Side-chain swaps in a minibinder against a sponge nucleotide hydrolase

The starting design was an 89-residue minibinder set against 2'-deoxynucleoside 5'-phosphate N-hydrolase 1 from Amphimedon queenslandica. All structures and binding effects below were model predictions, and experiments might show otherwise.

Target sequence: MGEATKVFFTHRVSGSPDDNPMEKWYDCIRDTLQTCSVDVSLKKKKKKADRVGLAADQIYYGELESLGSANCLVADVTYPSLGVGYEISFAQNKGYKVVCLFHKTDGRDVDNLSPMIRGATGPGFYVESYETEEDLKKILQSHLV

Starting binder: GKVTPKEEVAFLDRLVALVMRMRKMLDAEGTPEAAETYEVMKRAFKRFIRGDVEGSYRLVADEYERADPEFKPVLREFLDVIEEFVRKN

Computed backbone of the complex, before any changes:
């Protein structure tokens, strides 16, 4: 009997997700995770408005409850986020499989990623870059199926 | 290969769906036999995605011969997808 993979997906939260070019890539990640039929604490589309009226500790403990119930973290690290970095460190220290995904664009590649993430290449910790939906889908299928 | 990246992903999607169908059978039954078939299908998928199409096929064909009868249809479908992929190359 194998332990079911329970994935938590995290990414940078945008105040204006409709204007955020990364949203299509987040959608691709979510769709791919769903087709892998893993037990998933998928974050739905995150908007700053979804957090209106919540105290910081409510957000913090809510996010960590979801992450703490998983055994695998998929993290988009294309653009800097203190929250994503915090969650990566949490997952790594809990012994989760961690898959960090970096979307290559003009002027940005994996060398722009903090050494604190890029250098964490021990067992179960992966940093992958992609350019196309096909690349991204194959990466996720390779790690999660 | 002659298969485009988009076509390859379509084949991968079909194989993933079959692996997940076997996972659902494992979740429902919980037997060591279901777990073994599921693990073989995962290994076969990993070989396929890494380019070892023949190795993937052999793993599933071997499992097909010894698997419980109720798992043979999902294994047969996996083999059929690989056979279609090979014909397109």
């Amino acid at each position: 009997m194998g332990e079911a993979t329970k994935v938590f997906f995290t990414h940078r939260v945008s105040g204006s997700p409709d204007d955020n070019p990364m949203e299509k890539w987040y959608d691709c990640i979510r769709d791919t995770l769903q087709t892998c039929s893993v037990d998933v604490s998928l974050k739905k589309k995150k908007k700053k408005a979804d957090r209106v009226g919540l105290a910081a500790d409510q957000i913090y403990y809510g996010e960590l409850e979801s992450l703490g119930s998983a055994n695998c973290l998929v993290a988009d690290v294309t653009y800097p986020s203190l929250g994503v970095g915090y969650e990566i460190s949490f997952a790594q220290n809990k012994g989760y499989k961690v898959v960090c995904l970096f979307h290559k664009t003009d002027g940005r590649d994996v060398d722009n990623l903090s050494p604190m993430i890029r250098g964490a290449t021990g067992p179960g910790f992966y940093v992958e870059s992609y350019e196309t939906e096909e690349d991204l889908k194959k990466i996720l299928q390779s790690h999660l199926v | 290969g002659k298969v485009t990246p988009k076509e390859e992903v379509a084949f991968l999607d079909r194989l993933v769906a079959l692996v997940m169908r076997m996972r659902k059978m494992l979740d429902a039954e919980g037997t060591p036999e279901a777990a073994e078939t599921y693990e073989v299908m995962k290994r076969a998928f990993k070989r396929f995605i890494r380019g070892d199409v023949e190795g993937s096929y052999r793993l599933v064909a071997d499992e097909y011969e010894r698997a419980d009868p109720e798992f043979k249809p999902v294994l047969r479908e996996f083999l059929d997808v690989i056979e279609e992929f090979v014909r397109k190359n």

The binder's first two helices lay across the target's C-terminal helix and last residue, Val145, and reached a neighboring patch at Cys36 and Ser37. Binder Glu8 and Asp13 formed salt bridges with target Lys138 and Lys137, respectively, and the other contacts were mostly packing. Each design was made from, and compared with, the best one so far, called the parent sequence.

1. The first design swapped glutamate 8 to threonine, methionine 20 to phenylalanine and isoleucine 49 to leucine. Glu8 had paired with target Lys138, Met20 had rested on Cys36, Ser37 and Val145, and Ile49 on Lys138, Gln141 and Ser142. The set was predicted to be very damaging, and no reliable binding arrangement emerged. Threonine could not supply the salt bridge, but the three swaps could not be judged separately.

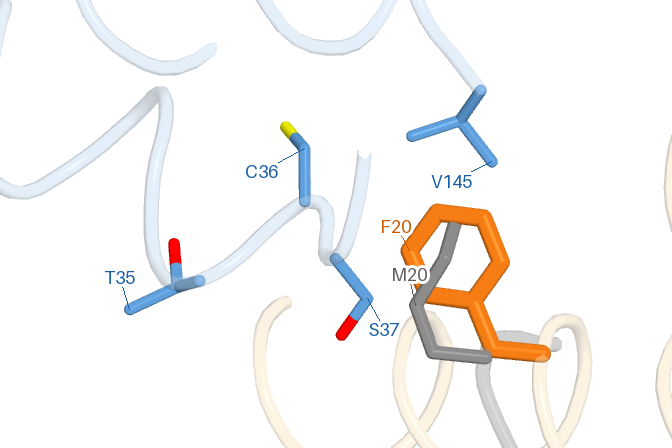
Methionine 20 to phenylalanine near target Cys36, Ser37 and Val145, with the old side chain gray, the new one orange and target residues blue. Each close-up shows one of several predicted models, with close polar atoms joined by dashes; the text goes by what most predictions agree on, which may be fewer bonds.

2. Proline 5, which lay against target Glu134 near the start of helix 1, was swapped to leucine. This was expected to hurt badly, leaving the binder's placement uncertain. A branched hydrocarbon may have been a poor neighbor for the acidic Glu134 and Asp135.

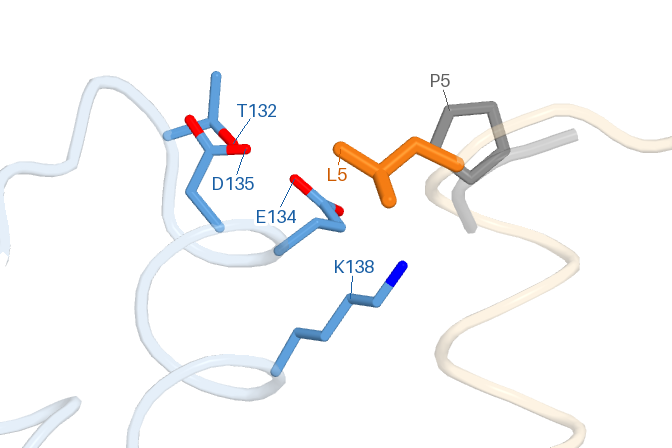
Proline 5 to leucine beside target Glu134, Asp135 and Lys138.

3. Valine 16 went to isoleucine and lysine 42 to tyrosine. Both had touched target Val145, and Val16 also met Gln141. The design was far inferior by the score and could not be docked with confidence. Added bulk around Val145 or the lost positive charge might have been responsible.

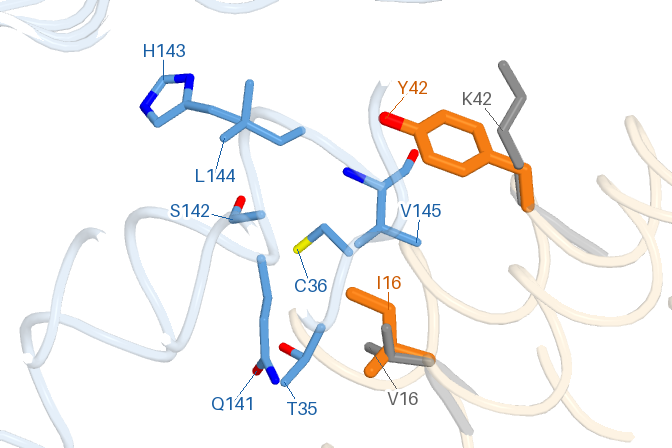
Valine 16 to isoleucine and lysine 42 to tyrosine, overlaid on the parent's pose near target Gln141 and Val145.

4. Leucine 12, seated against target Lys138, became methionine. The swap was predicted to destabilize the complex severely, and no dependable structure resulted. Both side chains are hydrophobic, so leucine's branched shape probably suited the lysine's hydrocarbon stem better than a flexible, unbranched chain did.

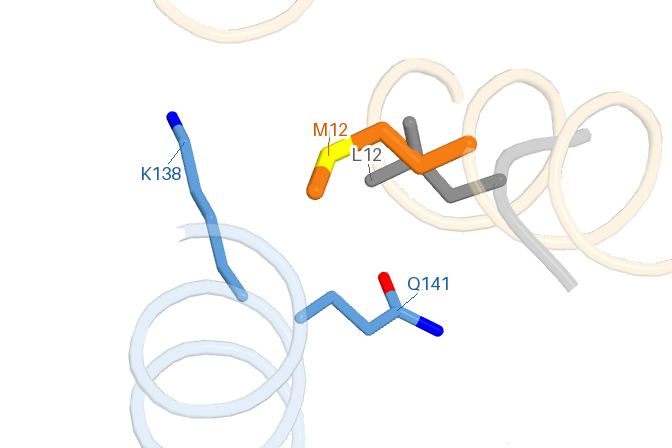
Leucine 12 to methionine with target Lys138 and Gln141.

5. This design changed arginine 23 to tryptophan and lysine 42 to histidine. Arg23 had only grazed target Gly2 and Ala4, while Lys42 leaned on Val145. The pair was expected to hurt greatly, and the binder found no convincing position. Two flexible, positive side chains had become rings, though either swap alone might have caused the loss.

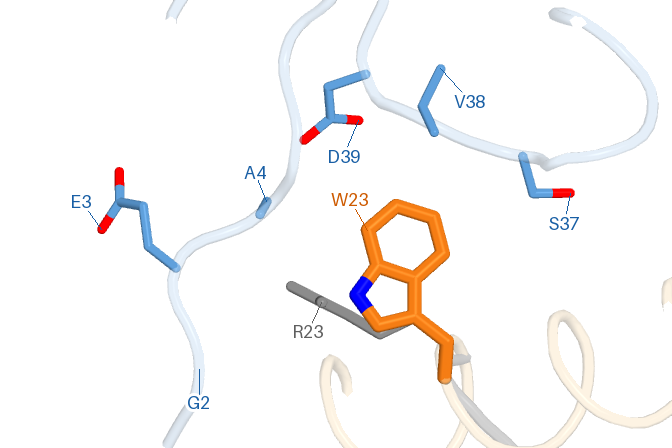
Arginine 23 to tryptophan, overlaid on the parent's pose near target Gly2, Ala4 and Ser37.

6. Proline 5 was swapped to lysine and lysine 42 to arginine, at positions touching target Glu134 and Val145, respectively. Together they were predicted to be advantageous, and this design became the parent sequence. Lys5 kept the Glu134 contact and added a salt bridge to Asp135, while Arg42 hydrogen-bonded to the Val145 backbone. Elsewhere, binder Lys46 gained hydrogen bonds to the backbone of Ser142 and Val145, Arg23 reached Val38, and Met20 lost touch with Ser37. Better pairing of charges and hydrogen bonds was the likely reason, with neither swap isolated.

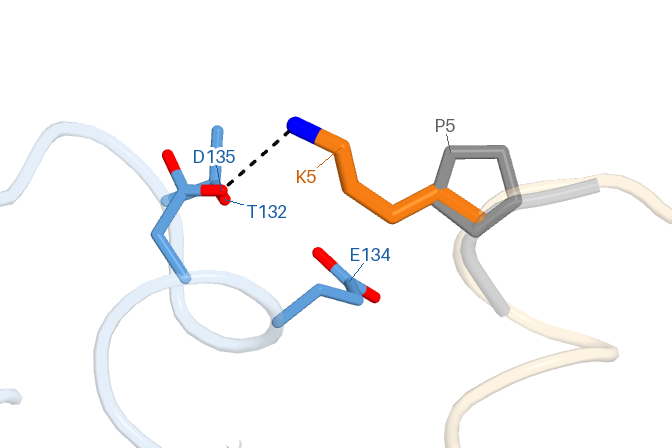
Proline 5 to lysine with target Thr132, Glu134 and Asp135.

7. Phenylalanine 45, which covered target Gln141 and Val145 from helix 2, was changed to leucine. The result was much inferior by the score, with no trustworthy docking. The smaller side chain presumably could not span both residues as the flat ring had.

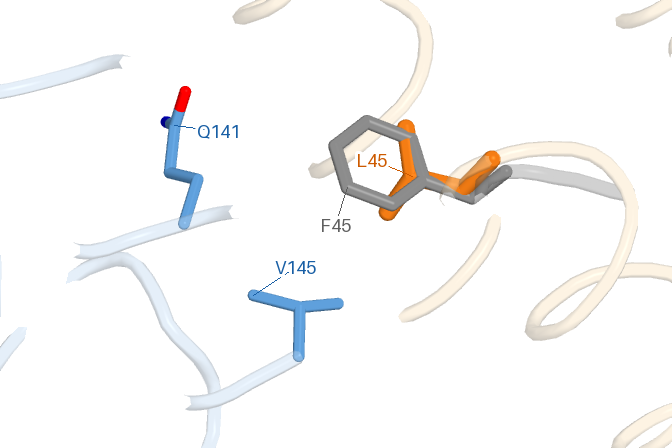
Phenylalanine 45 to leucine facing target Gln141 and Val145.

8. Lysine 46 became glutamate and isoleucine 49 became tyrosine. Lys46 had hydrogen-bonded to the target backbone at Ser142 and Val145, and Ile49 had nestled against Lys138, Gln141 and Ser142. A large destabilization of the complex was predicted, and its geometry was unresolved. Glutamate cannot donate hydrogen bonds to backbone oxygens, and tyrosine may have been too large; either could have mattered.

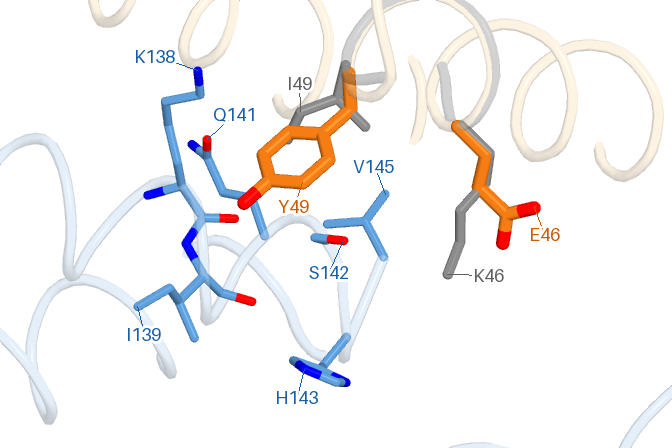
Lysine 46 to glutamate and isoleucine 49 to tyrosine, overlaid on the parent's pose near target Lys138, Ser142 and Val145.

9. Aspartate 13 was swapped to glutamine. The aspartate had made both a salt bridge to target Lys137 and a hydrogen bond to Gln141. The change was predicted to be highly damaging, and the binder no longer docked reliably. Glutamine is polar but neutral, which pointed to the missing negative charge.

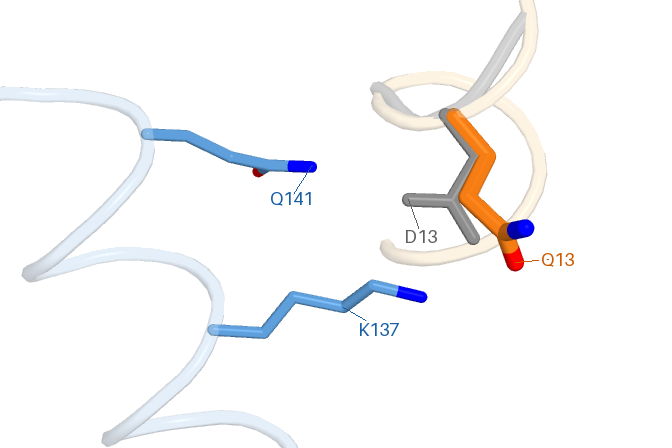
Aspartate 13 to glutamine, overlaid on the parent's pose by target Lys137 and Gln141.

10. Leucine 12 went to isoleucine, valine 16 to asparagine and phenylalanine 45 to tryptophan. Leu12 had lain on target Lys138, and the other two shared Gln141 and Val145. By the score this design was far inferior, and its placement was doubtful. Changing shape, polarity and size at once probably disrupted the hydrophobic center of the interface.

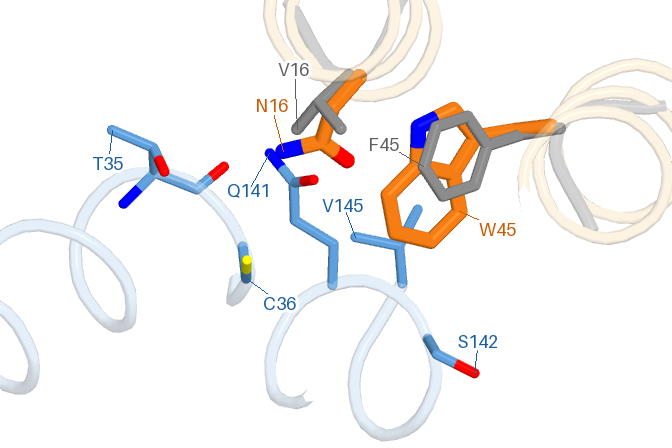
Valine 16 to asparagine and phenylalanine 45 to tryptophan, overlaid on the parent's pose around target Gln141 and Val145.

11. Lysine 46, hydrogen-bonded to the backbone of target Ser142 and Val145, was changed to glutamine. The swap was expected to help and was carried into the parent sequence. Gln46 kept only the Ser142 bond, and binder Arg23 let go of Val38, so the contacts did not explain the gain. A positive charge was apparently unnecessary here.

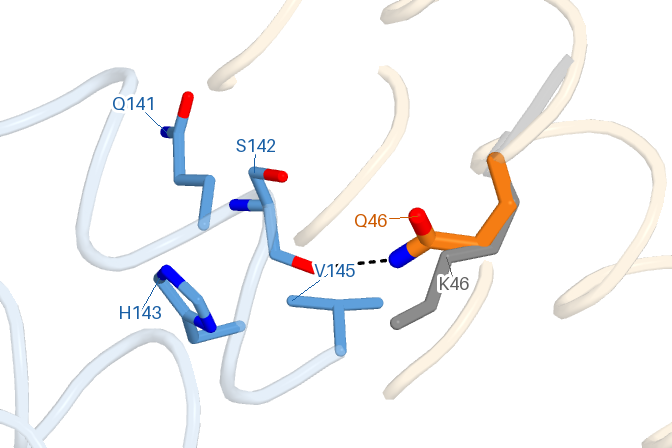
Lysine 46 to glutamine near target Ser142 and Val145.

12. Three swaps fell in helix 1: valine 9 to alanine, lysine 24 to alanine and glutamate 29 to leucine. Val9 had touched target Glu134 and Lys137, whereas the other two had no lasting target contact. The combination was predicted to stabilize the complex, and all three entered the parent sequence. Ala9 touched only Glu134, and Ala24 and Leu29 stayed clear of the target. No new contact accounted for the result, though alanine and leucine favor helices and may have steadied the binder.

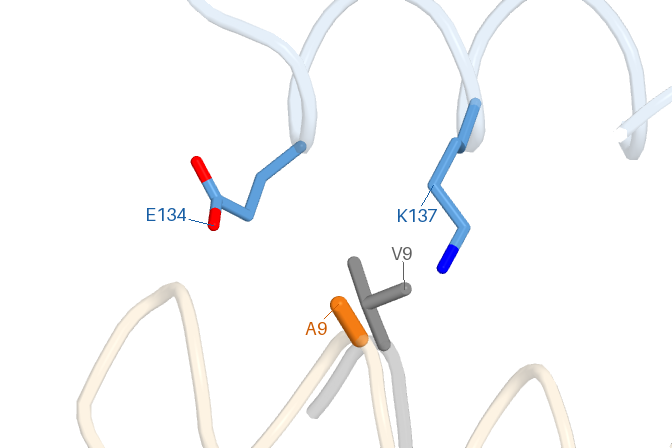
Valine 9 to alanine beside target Glu134 and Lys137.

13. Leucine 12 became methionine and aspartate 13 became asparagine. Leu12 had rested on target Lys138, and Asp13 had engaged Lys137 and Gln141. The design was predicted to be strongly damaging. Met12 still met Lys138 and Asn13 still hydrogen-bonded to Gln141, but the salt bridges to Lys137 and, from binder Glu8, to Lys138 both vanished. Those losses likely contributed, although methionine 12 had already fared poorly alone.

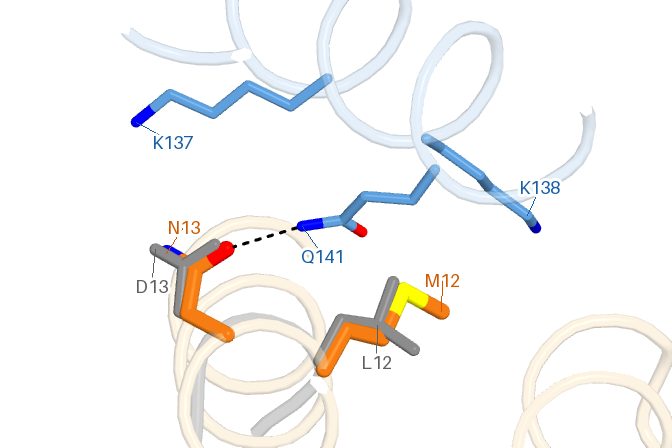
Leucine 12 to methionine and aspartate 13 to asparagine with target Lys137, Lys138 and Gln141.

14. Asparagine 89, the binder's last residue, had no persistent contact with the target and was swapped to glutamine. The change was predicted to be tolerated, scoring about level with the parent sequence, which was kept. Gln89 also stayed away from the target, consistent with a neutral result.

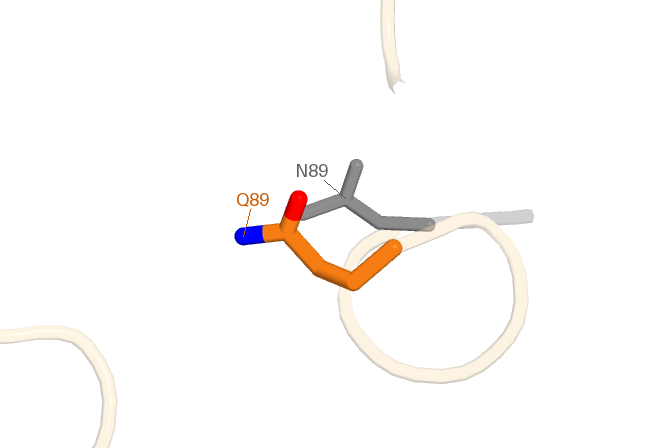
Asparagine 89 to glutamine, with no target residue close enough to draw.

15. Isoleucine 49, which sat against target Lys138, Gln141 and Ser142, went to lysine. This was expected to hurt substantially, and no credible complex was obtained. The swap probably gave up compact hydrophobic packing while placing a positive charge near that of Lys138.

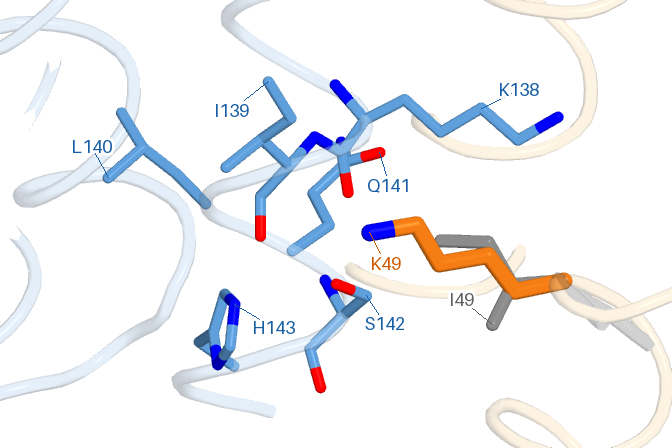
Isoleucine 49 to lysine, overlaid on the parent's pose near target Lys138, Gln141 and Ser142.

16. Leucine 12, in contact with target Lys138, was swapped to alanine. The complex was predicted to be greatly destabilized. Ala12 merely brushed Gln141, binder Glu8 lost its salt bridge to Lys138, and binder Ile49 came off Gln141. Leucine's fit may therefore have held Lys138 in position for Glu8, besides providing packing of its own.

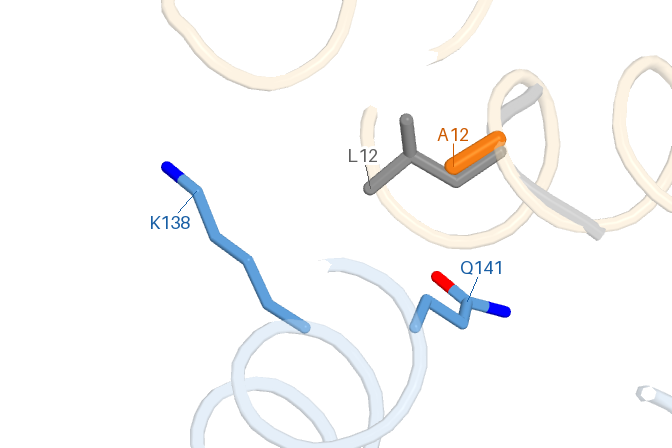
Leucine 12 to alanine with target Lys138 and Gln141.

17. Lysine 6 was changed to arginine, leucine 12 to glutamine and phenylalanine 45 to leucine. Lys6 had skimmed target Glu134, Leu12 had supported Lys138, and Phe45 had covered Gln141 and Val145. The set proved far inferior by the score, with no well-defined docking. Leucine 45 had been unfavorable alone and glutamine 12 made a packing position polar, so little could be inferred about Arg6.

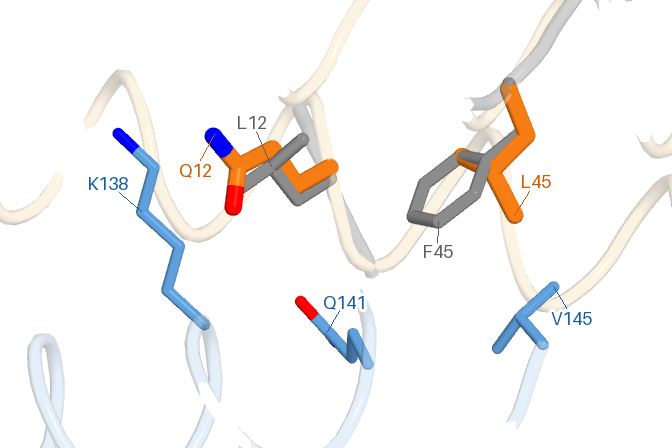
Leucine 12 to glutamine and phenylalanine 45 to leucine, overlaid on the parent's pose by target Lys138, Gln141 and Val145.

18. Glutamine 46, hydrogen-bonded to the backbone of target Ser142, became tyrosine. The prediction was that this would be very damaging. Tyr46 only grazed Ser142, and binder Lys5 lost its packing against Glu134. The rigid ring seemingly could not offer the backbone a hydrogen bond as the flexible lysine and glutamine had.

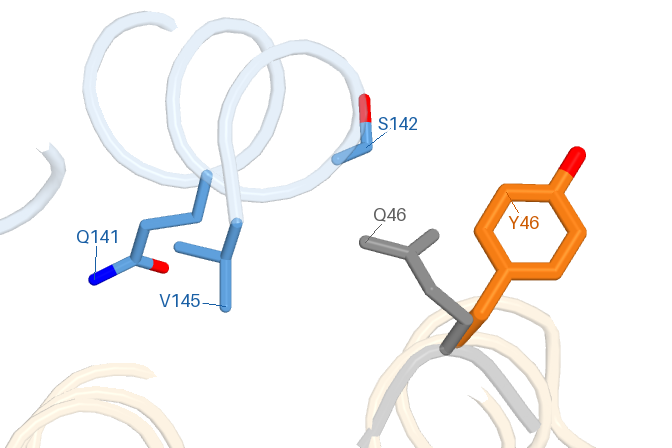
Glutamine 46 to tyrosine near target Gln141, Ser142 and Val145.

The best design overall was design 12, which carried Lys5, Ala9, Ala24, Leu29, Arg42 and Gln46. It was far superior to the start by the score, and its interface was predicted with confidence.

Final binder: GKVTKKEEAAFLDRLVALVMRMRAMLDALGTPEAAETYEVMRRAFQRFIRGDVEGSYRLVADEYERADPEFKPVLREFLDVIEEFVRKN

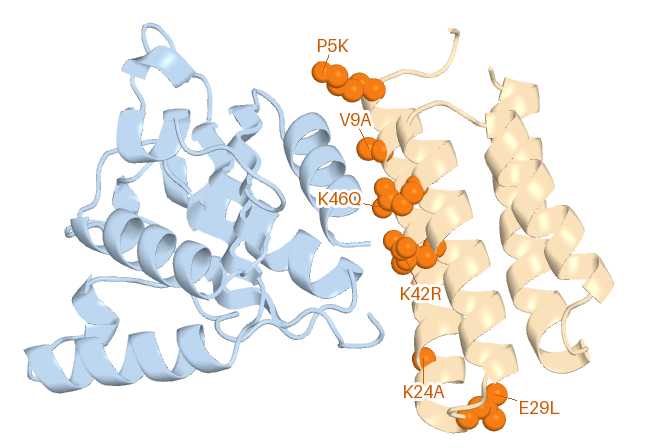
The final complex, with the target pale blue, the binder pale orange and side chains that differ from the start as orange spheres.

For this target, the predictions favored a closely fitted hydrophobic center: binder Leu12 against target Lys138, Phe45 over Gln141 and Val145, and Ile49 against Lys138, Gln141 and Ser142. Binder Val16 and Met20 completed the packing around Val145, though neither was varied alone. Around that center, the favored designs matched the target's charges, with binder Glu8 and Asp13 facing Lys138 and Lys137, and binder Lys5 facing Asp135. Flexible hydrogen-bond donors, Arg42 and Gln46, suited the backbone at the target's C-terminal end, and a small residue sufficed at binder position 9. The predictions argued against shrinking or reshaping Leu12, removing the ring at 45, neutralizing Asp13, or placing leucine at 5, tyrosine at 46 or lysine at 49.